We begin with a 91-residue minibinder that lies across its target, the HicB-like antitoxin domain-containing protein from Secundilactobacillus, making contact mainly through two helices and the loop between them. All structures here are models, and the effects on binding are estimates that have not been tested experimentally.

The target sequence is: MQRVVYPAIFDPTAVINHIQVTVPDVPSVKVLGTNNADAVSKASDAIGKALAKTTEVPVPSAPFELTVEAGQSINFIVLDLDEYRESAN

The starting binder is: NNNKKKEVKPSKELEELVEEFKKKPEEAKEILKKSKLSKEEREEIKNSLQDIINEIKEKLKEEPGYYVEIPAEDVLAQQEIIKKLKELEKQ

The predicted pose of the binder on its target:
Amino acid sequence: MQRVVYPAIFDPTAVINHIQVTVPDVPSVKVLGTNNADAVSKASDAIGKALAKTTEVPVPSAPFELTVEAGQSINFIVLDLDEYRESAN
Amino acid sequence: NNNKKKEVKPSKELEELVEEFKKKPEEAKEILKKSKLSKEEREEIKNSLQDIINEIKEKLKEEPGYYVEIPAEDVLAQQEIIKKLKELEKQ
């Protein structure tokens, strides 16, 4: 079981009634959730799918390395890469 | 057990760690008011900031049905301290 943790930027101001999530260490990931739980779930799935075909994963950034603005927040996204790598075949 | 649901929600334990995260920059600011800081003192401040982040990450790995939200204000406060430590390191 390989669990990884990536910081994600949650922005509730980008799209009305939605939370936009970006993941600086996995730039291809950009999702919209309808609430925090939905946003976390969608971000986790998107990260897993983006990294499924890789043998090496990006090193997670520390929060102090991120660019954040007022009104935004940081969440740590946890996922099990093994689940995504099995389905990638 | 209620915690086995696939629902993503904050936990009390993680919220307490976030509160500690918020306090670290204020503690560092008080120490940084000293006119002279040793290399060891600067490294201790840096390590204490990183240690709380590592505790949060480890808790999330143990209990993946939970999440933690850290407002940008608190992240920016930590970044300000790290920036000051880097400036002092160059002197």

From the binder's second helix, Ile56, Lys57 and Leu60 gather around Phe76, on a strand of the target. In the following loop, Tyr67 rests against a target helix, and Ile70 pairs backbone to backbone with the target's Ile74. The third helix runs along the target's Pro63, Phe64 and Val68, while near the binder's N terminus, Val8 touches the target's Ala37 and Val40.

Every mutation is in the binder. Each variant is compared with the parent, the best design so far, and its mutations are kept only if it improves on that parent.

We first make p.Gln78Glu, and predicted affinity is higher. This third-helix position only grazes the target's Pro63 and Phe64, before and after. The mutation adds a negative charge with little change in shape, but the contacts do not explain the gain. Glu78 is carried forward.

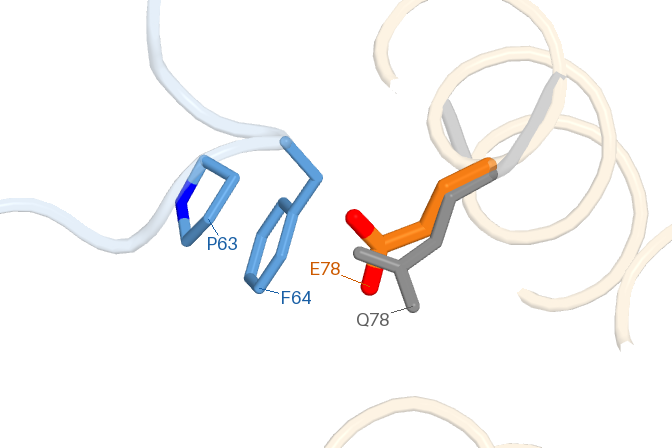
Here p.Gln78Glu is shown beside Pro63 and Phe64, with the old side chain in gray, the new one in orange and target residues in blue. Each close-up shows one of several predicted models, with close polar atoms joined by dashes; a bond that most other predictions lack is treated as absent in the text.

With p.Lys57Glu, in the second helix, predicted affinity is lower. Both side chains lie against the target's Phe76. Elsewhere, the binder's Ile70 picks up that ring, while its Val8 loses the target's Ala37. Glutamate is shorter than lysine and opposite in charge, and either difference may suit this site less well. Lys57 stays.

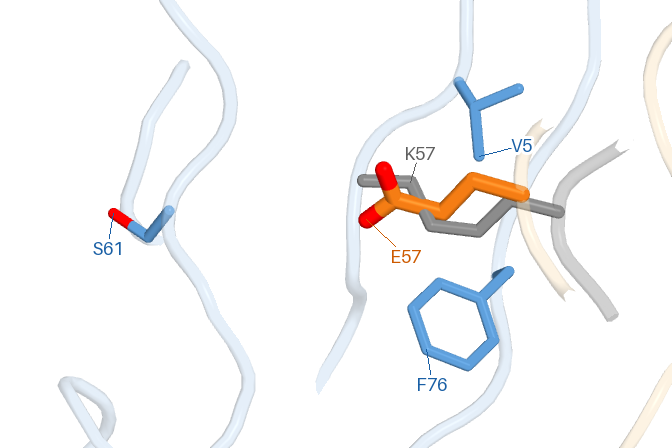
The p.Lys57Glu mutation is shown with the target's Val5, Ser61 and Phe76.

In the loop, p.Tyr67Met lowers predicted affinity. Tyrosine rests on the target's Asn36, Ala37 and Val40; methionine keeps Asn36 and Val40 but trades Ala37 for Asn75. The binder's Ile53 also comes away from the target's Phe76. In this parent, a flexible chain may cover the target helix less well than a flat ring does.

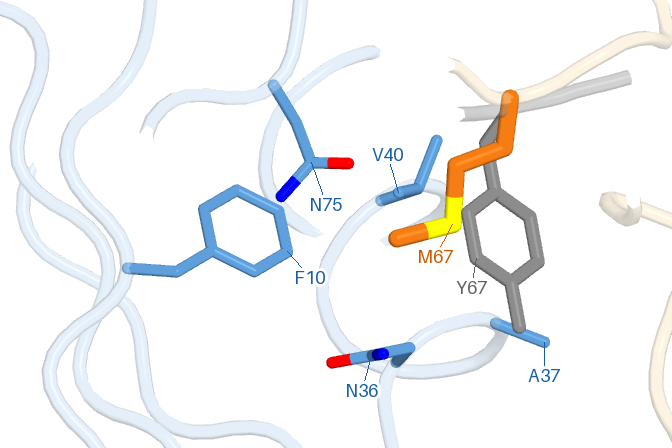
Around p.Tyr67Met are the target's Phe10, Asn36, Ala37, Val40 and Asn75.

The next variant combines p.Pro25Leu, p.Gly65Lys, p.Tyr67Met and p.Ile82Leu, and its predicted affinity is higher. Position 25, in the first helix, and position 65, in the loop, make no lasting contact with either residue in place. Met67 touches only the target's Asn36, less than tyrosine reached, and Leu82 meets the target's Phe64 as isoleucine did. This comparison cannot apportion the credit, but it shows that a mutation unfavorable alone can be part of a favorable set. All four enter the parent.

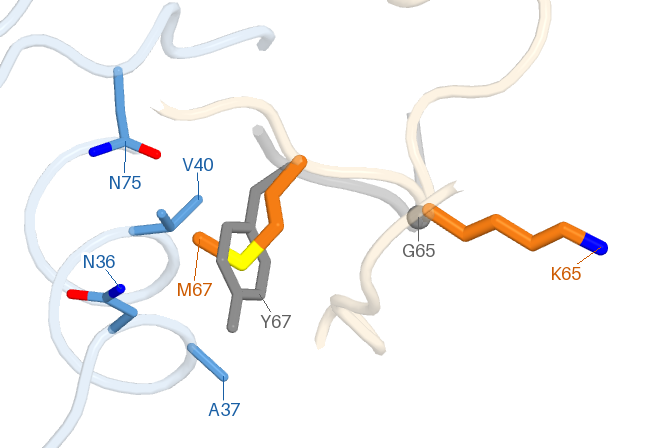
The p.Tyr67Met and p.Gly65Lys mutations appear with the target's Asn36, Ala37, Val40 and Asn75.

Back at position 57, p.Lys57Arg leaves predicted affinity about the same. The parent's lysine touches the target's Val5 and Phe76, and arginine keeps only Phe76. Taken with the glutamate result, this suggests that a long, positively charged side chain suits the site. The parent keeps lysine.

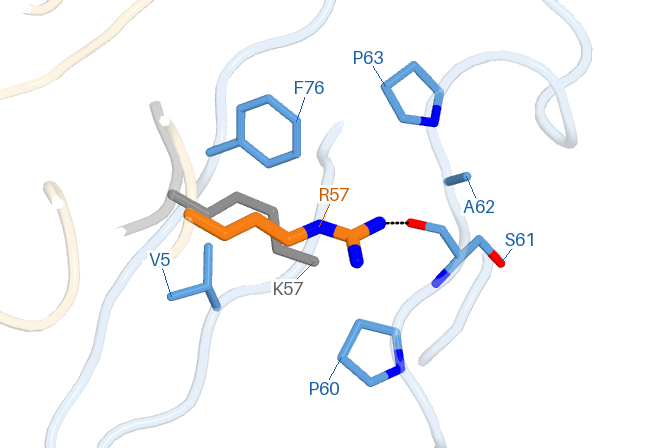
Here p.Lys57Arg is drawn with the target's Val5, Phe76 and the stretch from Pro60 to Pro63.

One helical turn along, p.Leu60Tyr gives a much lower predicted affinity. Leucine sits against the target's Phe76; tyrosine holds that contact, adds the target's Val78 and hydrogen-bonds to its Asn75. But the binder's Glu69 loses a hydrogen bond to the target's Ser73, and its Val75 separates from the target's Ile74. The larger ring seems to make its own contacts at the expense of the surrounding fit.

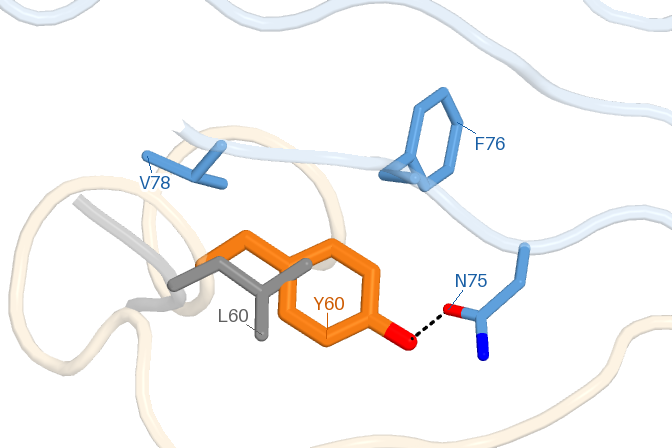
The p.Leu60Tyr mutation is seen beside the target's Asn75, Phe76 and Val78.

Next comes p.Glu78Ser, and predicted affinity falls sharply. In the current parent, glutamate lies against the target's Phe64, which serine hardly reaches. The binder's Phe21 and Ile53 now meet that ring, while its Val8 and Val75 lose the target's Ala37 and Pro63, respectively. A likely reading is that this position needs enough length to lay its methylene groups along the phenylalanine.

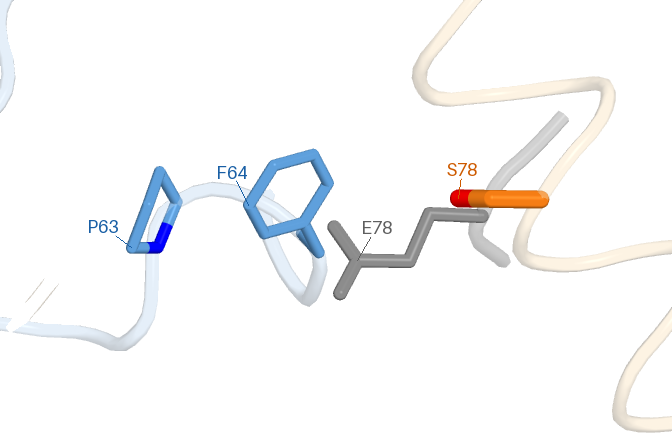
Next to p.Glu78Ser are the target's Pro63 and Phe64.

For p.Ile56Phe, predicted affinity is far lower. Isoleucine, in the second helix, presses against the target's Phe76. With phenylalanine, the binder has no reliably modeled placement, so we cannot describe new contacts. The aromatic ring may simply be too large for the space.

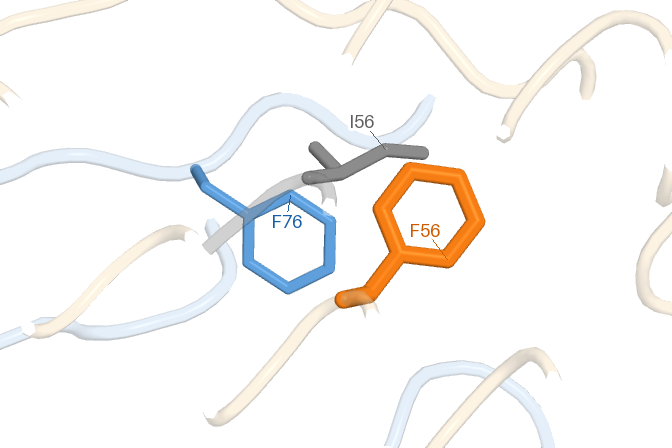
The p.Ile56Phe mutation is drawn with the target's Phe76.

In the third helix, p.Asp74Ala raises predicted affinity. Neither residue makes a persistent contact with the target. Elsewhere, the binder's Lys6 gains a backbone hydrogen bond to the target's Ser41, and Met67 gains the target's Ala37. Alanine favors helices more than aspartate does and carries no charge, so the benefit may be indirect. Ala74 joins the parent.

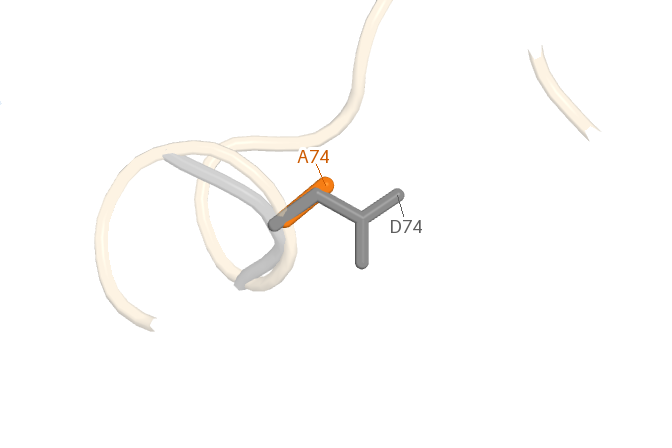
This view shows p.Asp74Ala, with no target residue near enough to draw.

Now we restore the original residue with p.Glu78Gln, and predicted affinity is essentially unchanged. Both side chains rest on the target's Phe64. Despite the earlier gain with glutamate, its charge appears unnecessary in this parent; what both residues offer, and serine lacks, is reach. Glu78 remains.

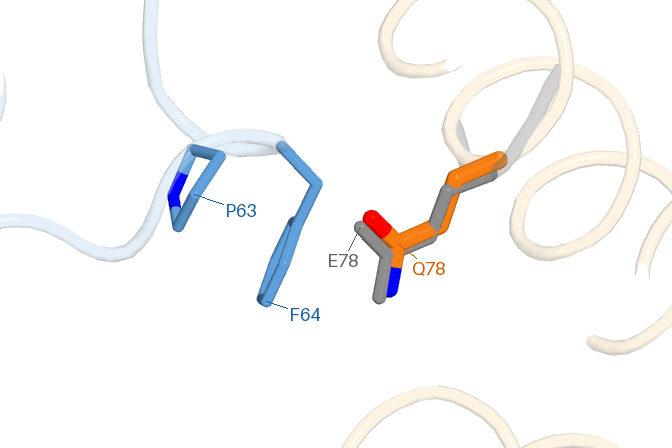
Here p.Glu78Gln is seen with the target's Pro63 and Phe64.

Near the end of the second helix, p.Lys61Ile makes no real difference to predicted affinity. Both residues form a backbone hydrogen bond to the target's Arg3 and touch its Val5, and isoleucine also leans on Arg3. A bond made through the backbone can survive a change of side chain, which may explain the tolerance. We stay with lysine.

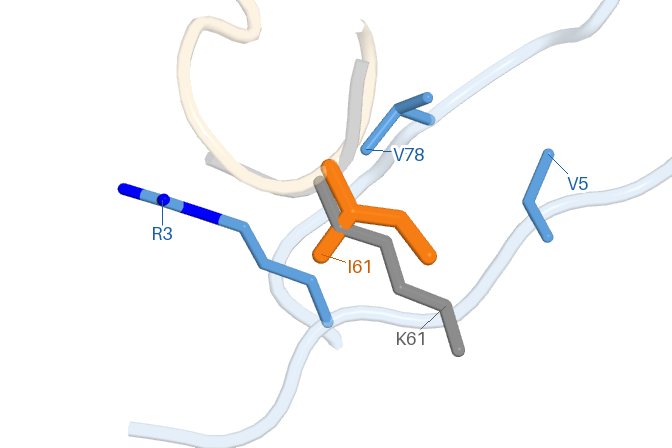
The target's Arg3, Val5 and Val78 are shown around p.Lys61Ile.

Just into the loop, p.Pro64Gly leaves predicted affinity much lower. Proline nestles against the target's Arg3 and Val78, whereas glycine only brushes Arg3. The binder's Met67 and Glu69 pick up the target's Asn75, but Lys6, Ile53 and Lys57 each lose a contact. Proline supplies both a nonpolar surface and a constrained backbone, and losing them probably loosens the loop.

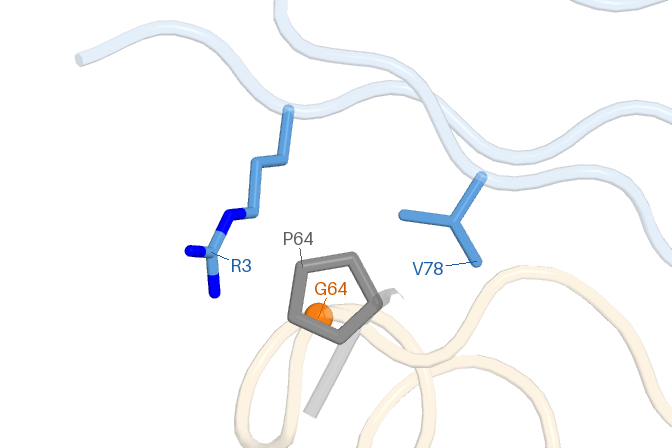
The p.Pro64Gly mutation appears beside the target's Arg3 and Val78.

Together, p.Lys6Tyr, p.Lys61His, p.Glu78Thr and p.Gln79Val bring a steep drop in predicted affinity. In the parent, Lys6 hydrogen-bonds to the target's Ser41 and the backbone of its Val78, and Lys61 to its Arg3. Glu78 and Gln79 lie against the target's Phe64, with Gln79 also bonding to the backbone of that residue and of Leu66. The variant yields no dependable pose. Valine cannot make glutamine's side-chain hydrogen bonds, and threonine is short, but we cannot single out a cause.

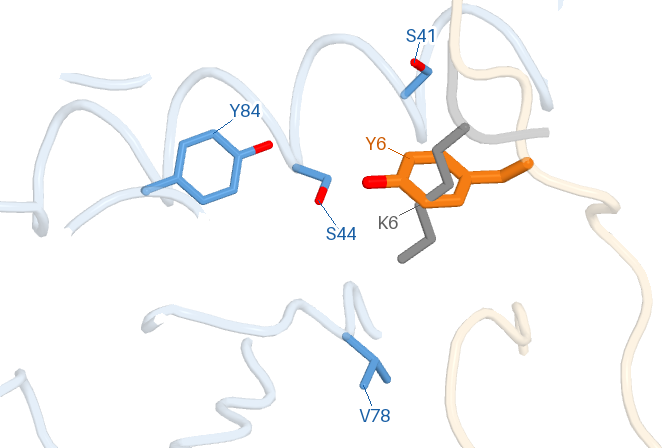
Here p.Lys6Tyr is drawn with the target's Ser41, Ser44, Val78 and Tyr84.

The reversal p.Leu82Ile results in lower predicted affinity. Either isomer touches the target's Phe64, but with isoleucine the binder's Ile53, Lys57 and Met67 lose the target's Phe76, Val5 and Ala37, respectively. Leucine branches farther from the backbone and may seat the third helix better. This isolates one member of the earlier successful set, and suggests that Leu82 contributed to that gain.

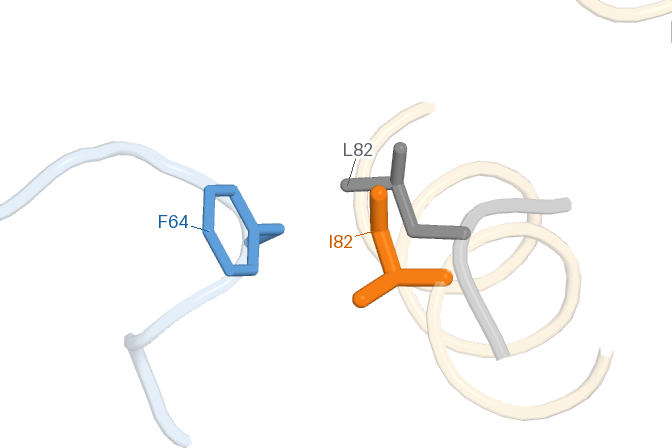
The p.Leu82Ile mutation is shown against the target's Phe64.

With p.Glu62His, predicted affinity holds about level. At the end of the second helix, both residues make only glancing contact with the target's Arg3. One might expect glutamate to matter near an arginine, but the position seems too peripheral for that. The parent is unchanged.

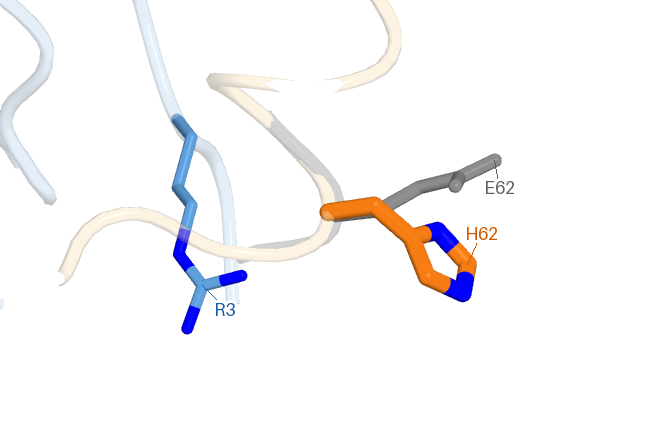
Beside p.Glu62His is the target's Arg3.

Predicted affinity is much lower for p.Leu60Ala. In this parent, leucine covers the target's Phe76 and Val78, and alanine scarcely reaches either. The binder's Val68 gains a backbone hydrogen bond to the target's Asn75, but Lys6, Val8 and Ile53 all lose contacts. Alanine probably leaves a gap where tyrosine was too bulky, pointing to a medium-sized hydrophobic side chain.

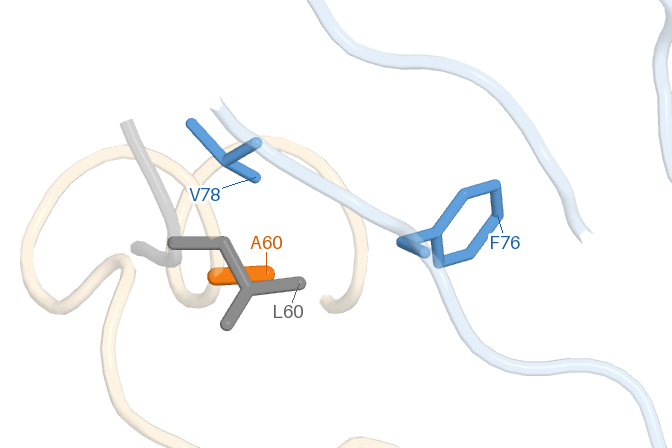
The p.Leu60Ala mutation is shown with the target's Phe76 and Val78.

A variant carrying p.Lys57Arg, p.Glu62Leu, p.Glu69Arg and p.Leu76Phe has lower predicted affinity. Arg57 gives up the target's Val5 but bonds to the backbone of its Ser61, and Leu62 remains marginal. In the loop, Arg69 keeps glutamate's hydrogen bond to the target's Ser73 but loses the one to Asn36. The binder's new Phe76 extends from the target's Val68 to its Glu69 and Ala70. Since p.Lys57Arg was neutral alone and position 62 accepted histidine, suspicion falls on positions 69 and 76, though neither is tested separately.

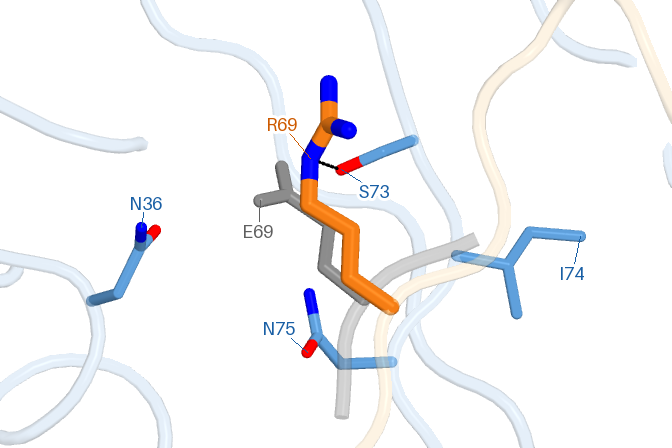
Around p.Glu69Arg are the target's Asn36, Ser73, Ile74 and Asn75.

In the second helix, p.Ile53Tyr reduces predicted affinity. Both residues contact the target's Pro63 and Phe76, so the contacts offer no explanation. A compact aliphatic side chain may fit between them better than a large ring with a polar tip.

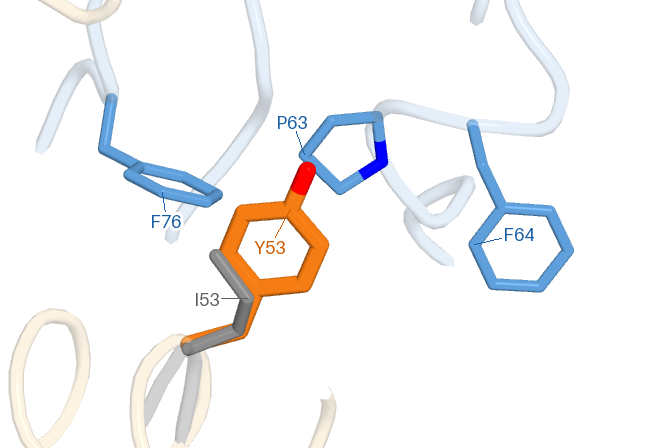
Here p.Ile53Tyr is seen with the target's Pro63, Phe64 and Phe76.

Combining p.Lys5Asn, p.Lys6Leu, p.Leu60Met and p.Val75Ile also lowers predicted affinity. In the N-terminal loop, Lys5 forms a salt bridge with the target's Asp38, and Lys6 bonds to its Ser41 and Val78; neither replacement keeps a stable contact. Met60 still covers the target's Phe76 and Val78, while Ile75 retains the target's Pro63 and Val68 but loses its Ile74. The lost polar contacts are a plausible cause, although the four mutations cannot be separated.

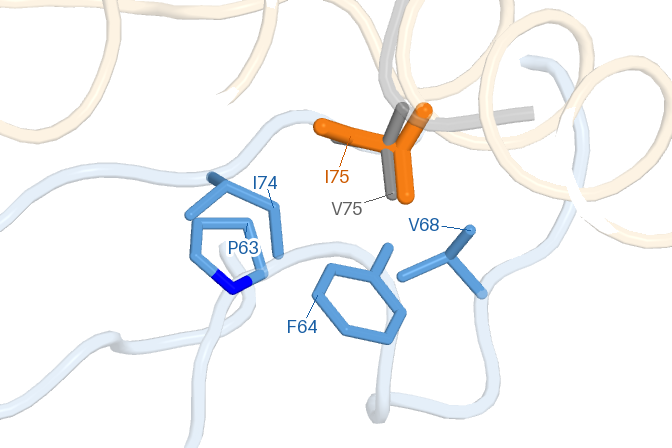
The p.Val75Ile mutation appears with the target's Pro63, Phe64, Val68 and Ile74.

The best design overall is therefore the one reached with p.Asp74Ala, which also carries p.Pro25Leu, p.Gly65Lys, p.Tyr67Met, p.Gln78Glu and p.Ile82Leu. Its predicted affinity is far higher than that of the starting design, and its interface is modeled with confidence.

Its sequence is: NNNKKKEVKPSKELEELVEEFKKKLEEAKEILKKSKLSKEEREEIKNSLQDIINEIKEKLKEEPKYMVEIPAEAVLAEQEILKKLKELEKQ

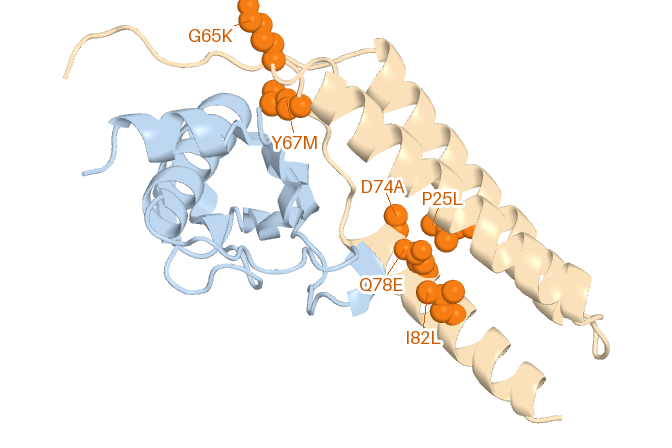
The whole final complex is shown with the target in pale blue, the binder in pale orange and the side chains that differ from the start as orange spheres.

So what does this target want? Around its Phe76 and Val78, the predictions favor medium-sized aliphatic side chains from the binder: Ile53, Ile56 and Leu60, with a long, positive residue at 57 and proline at 64. At the target's Phe64, they favor leucine at binder position 82 and the reach of glutamate or glutamine at 78.

The best model also retains contacts that were never tested individually. The binder's Lys5, Lys6, Glu69 and Gln79 supply polar links, Ile70 and Ala72 pair with the target's backbone, and Val8, Val75 and Leu76 add nonpolar packing. Binder positions 61 and 62 appear tolerant, alanine is preferred to aspartate at 74, and Met67 is supported only in combination.

The predictions argue against aromatic rings at binder positions 53, 56 and 60, glutamate at 57, and very small residues at 60, 64 and 78. Above all, they favor side chains that fill the available space while leaving the neighboring contacts intact.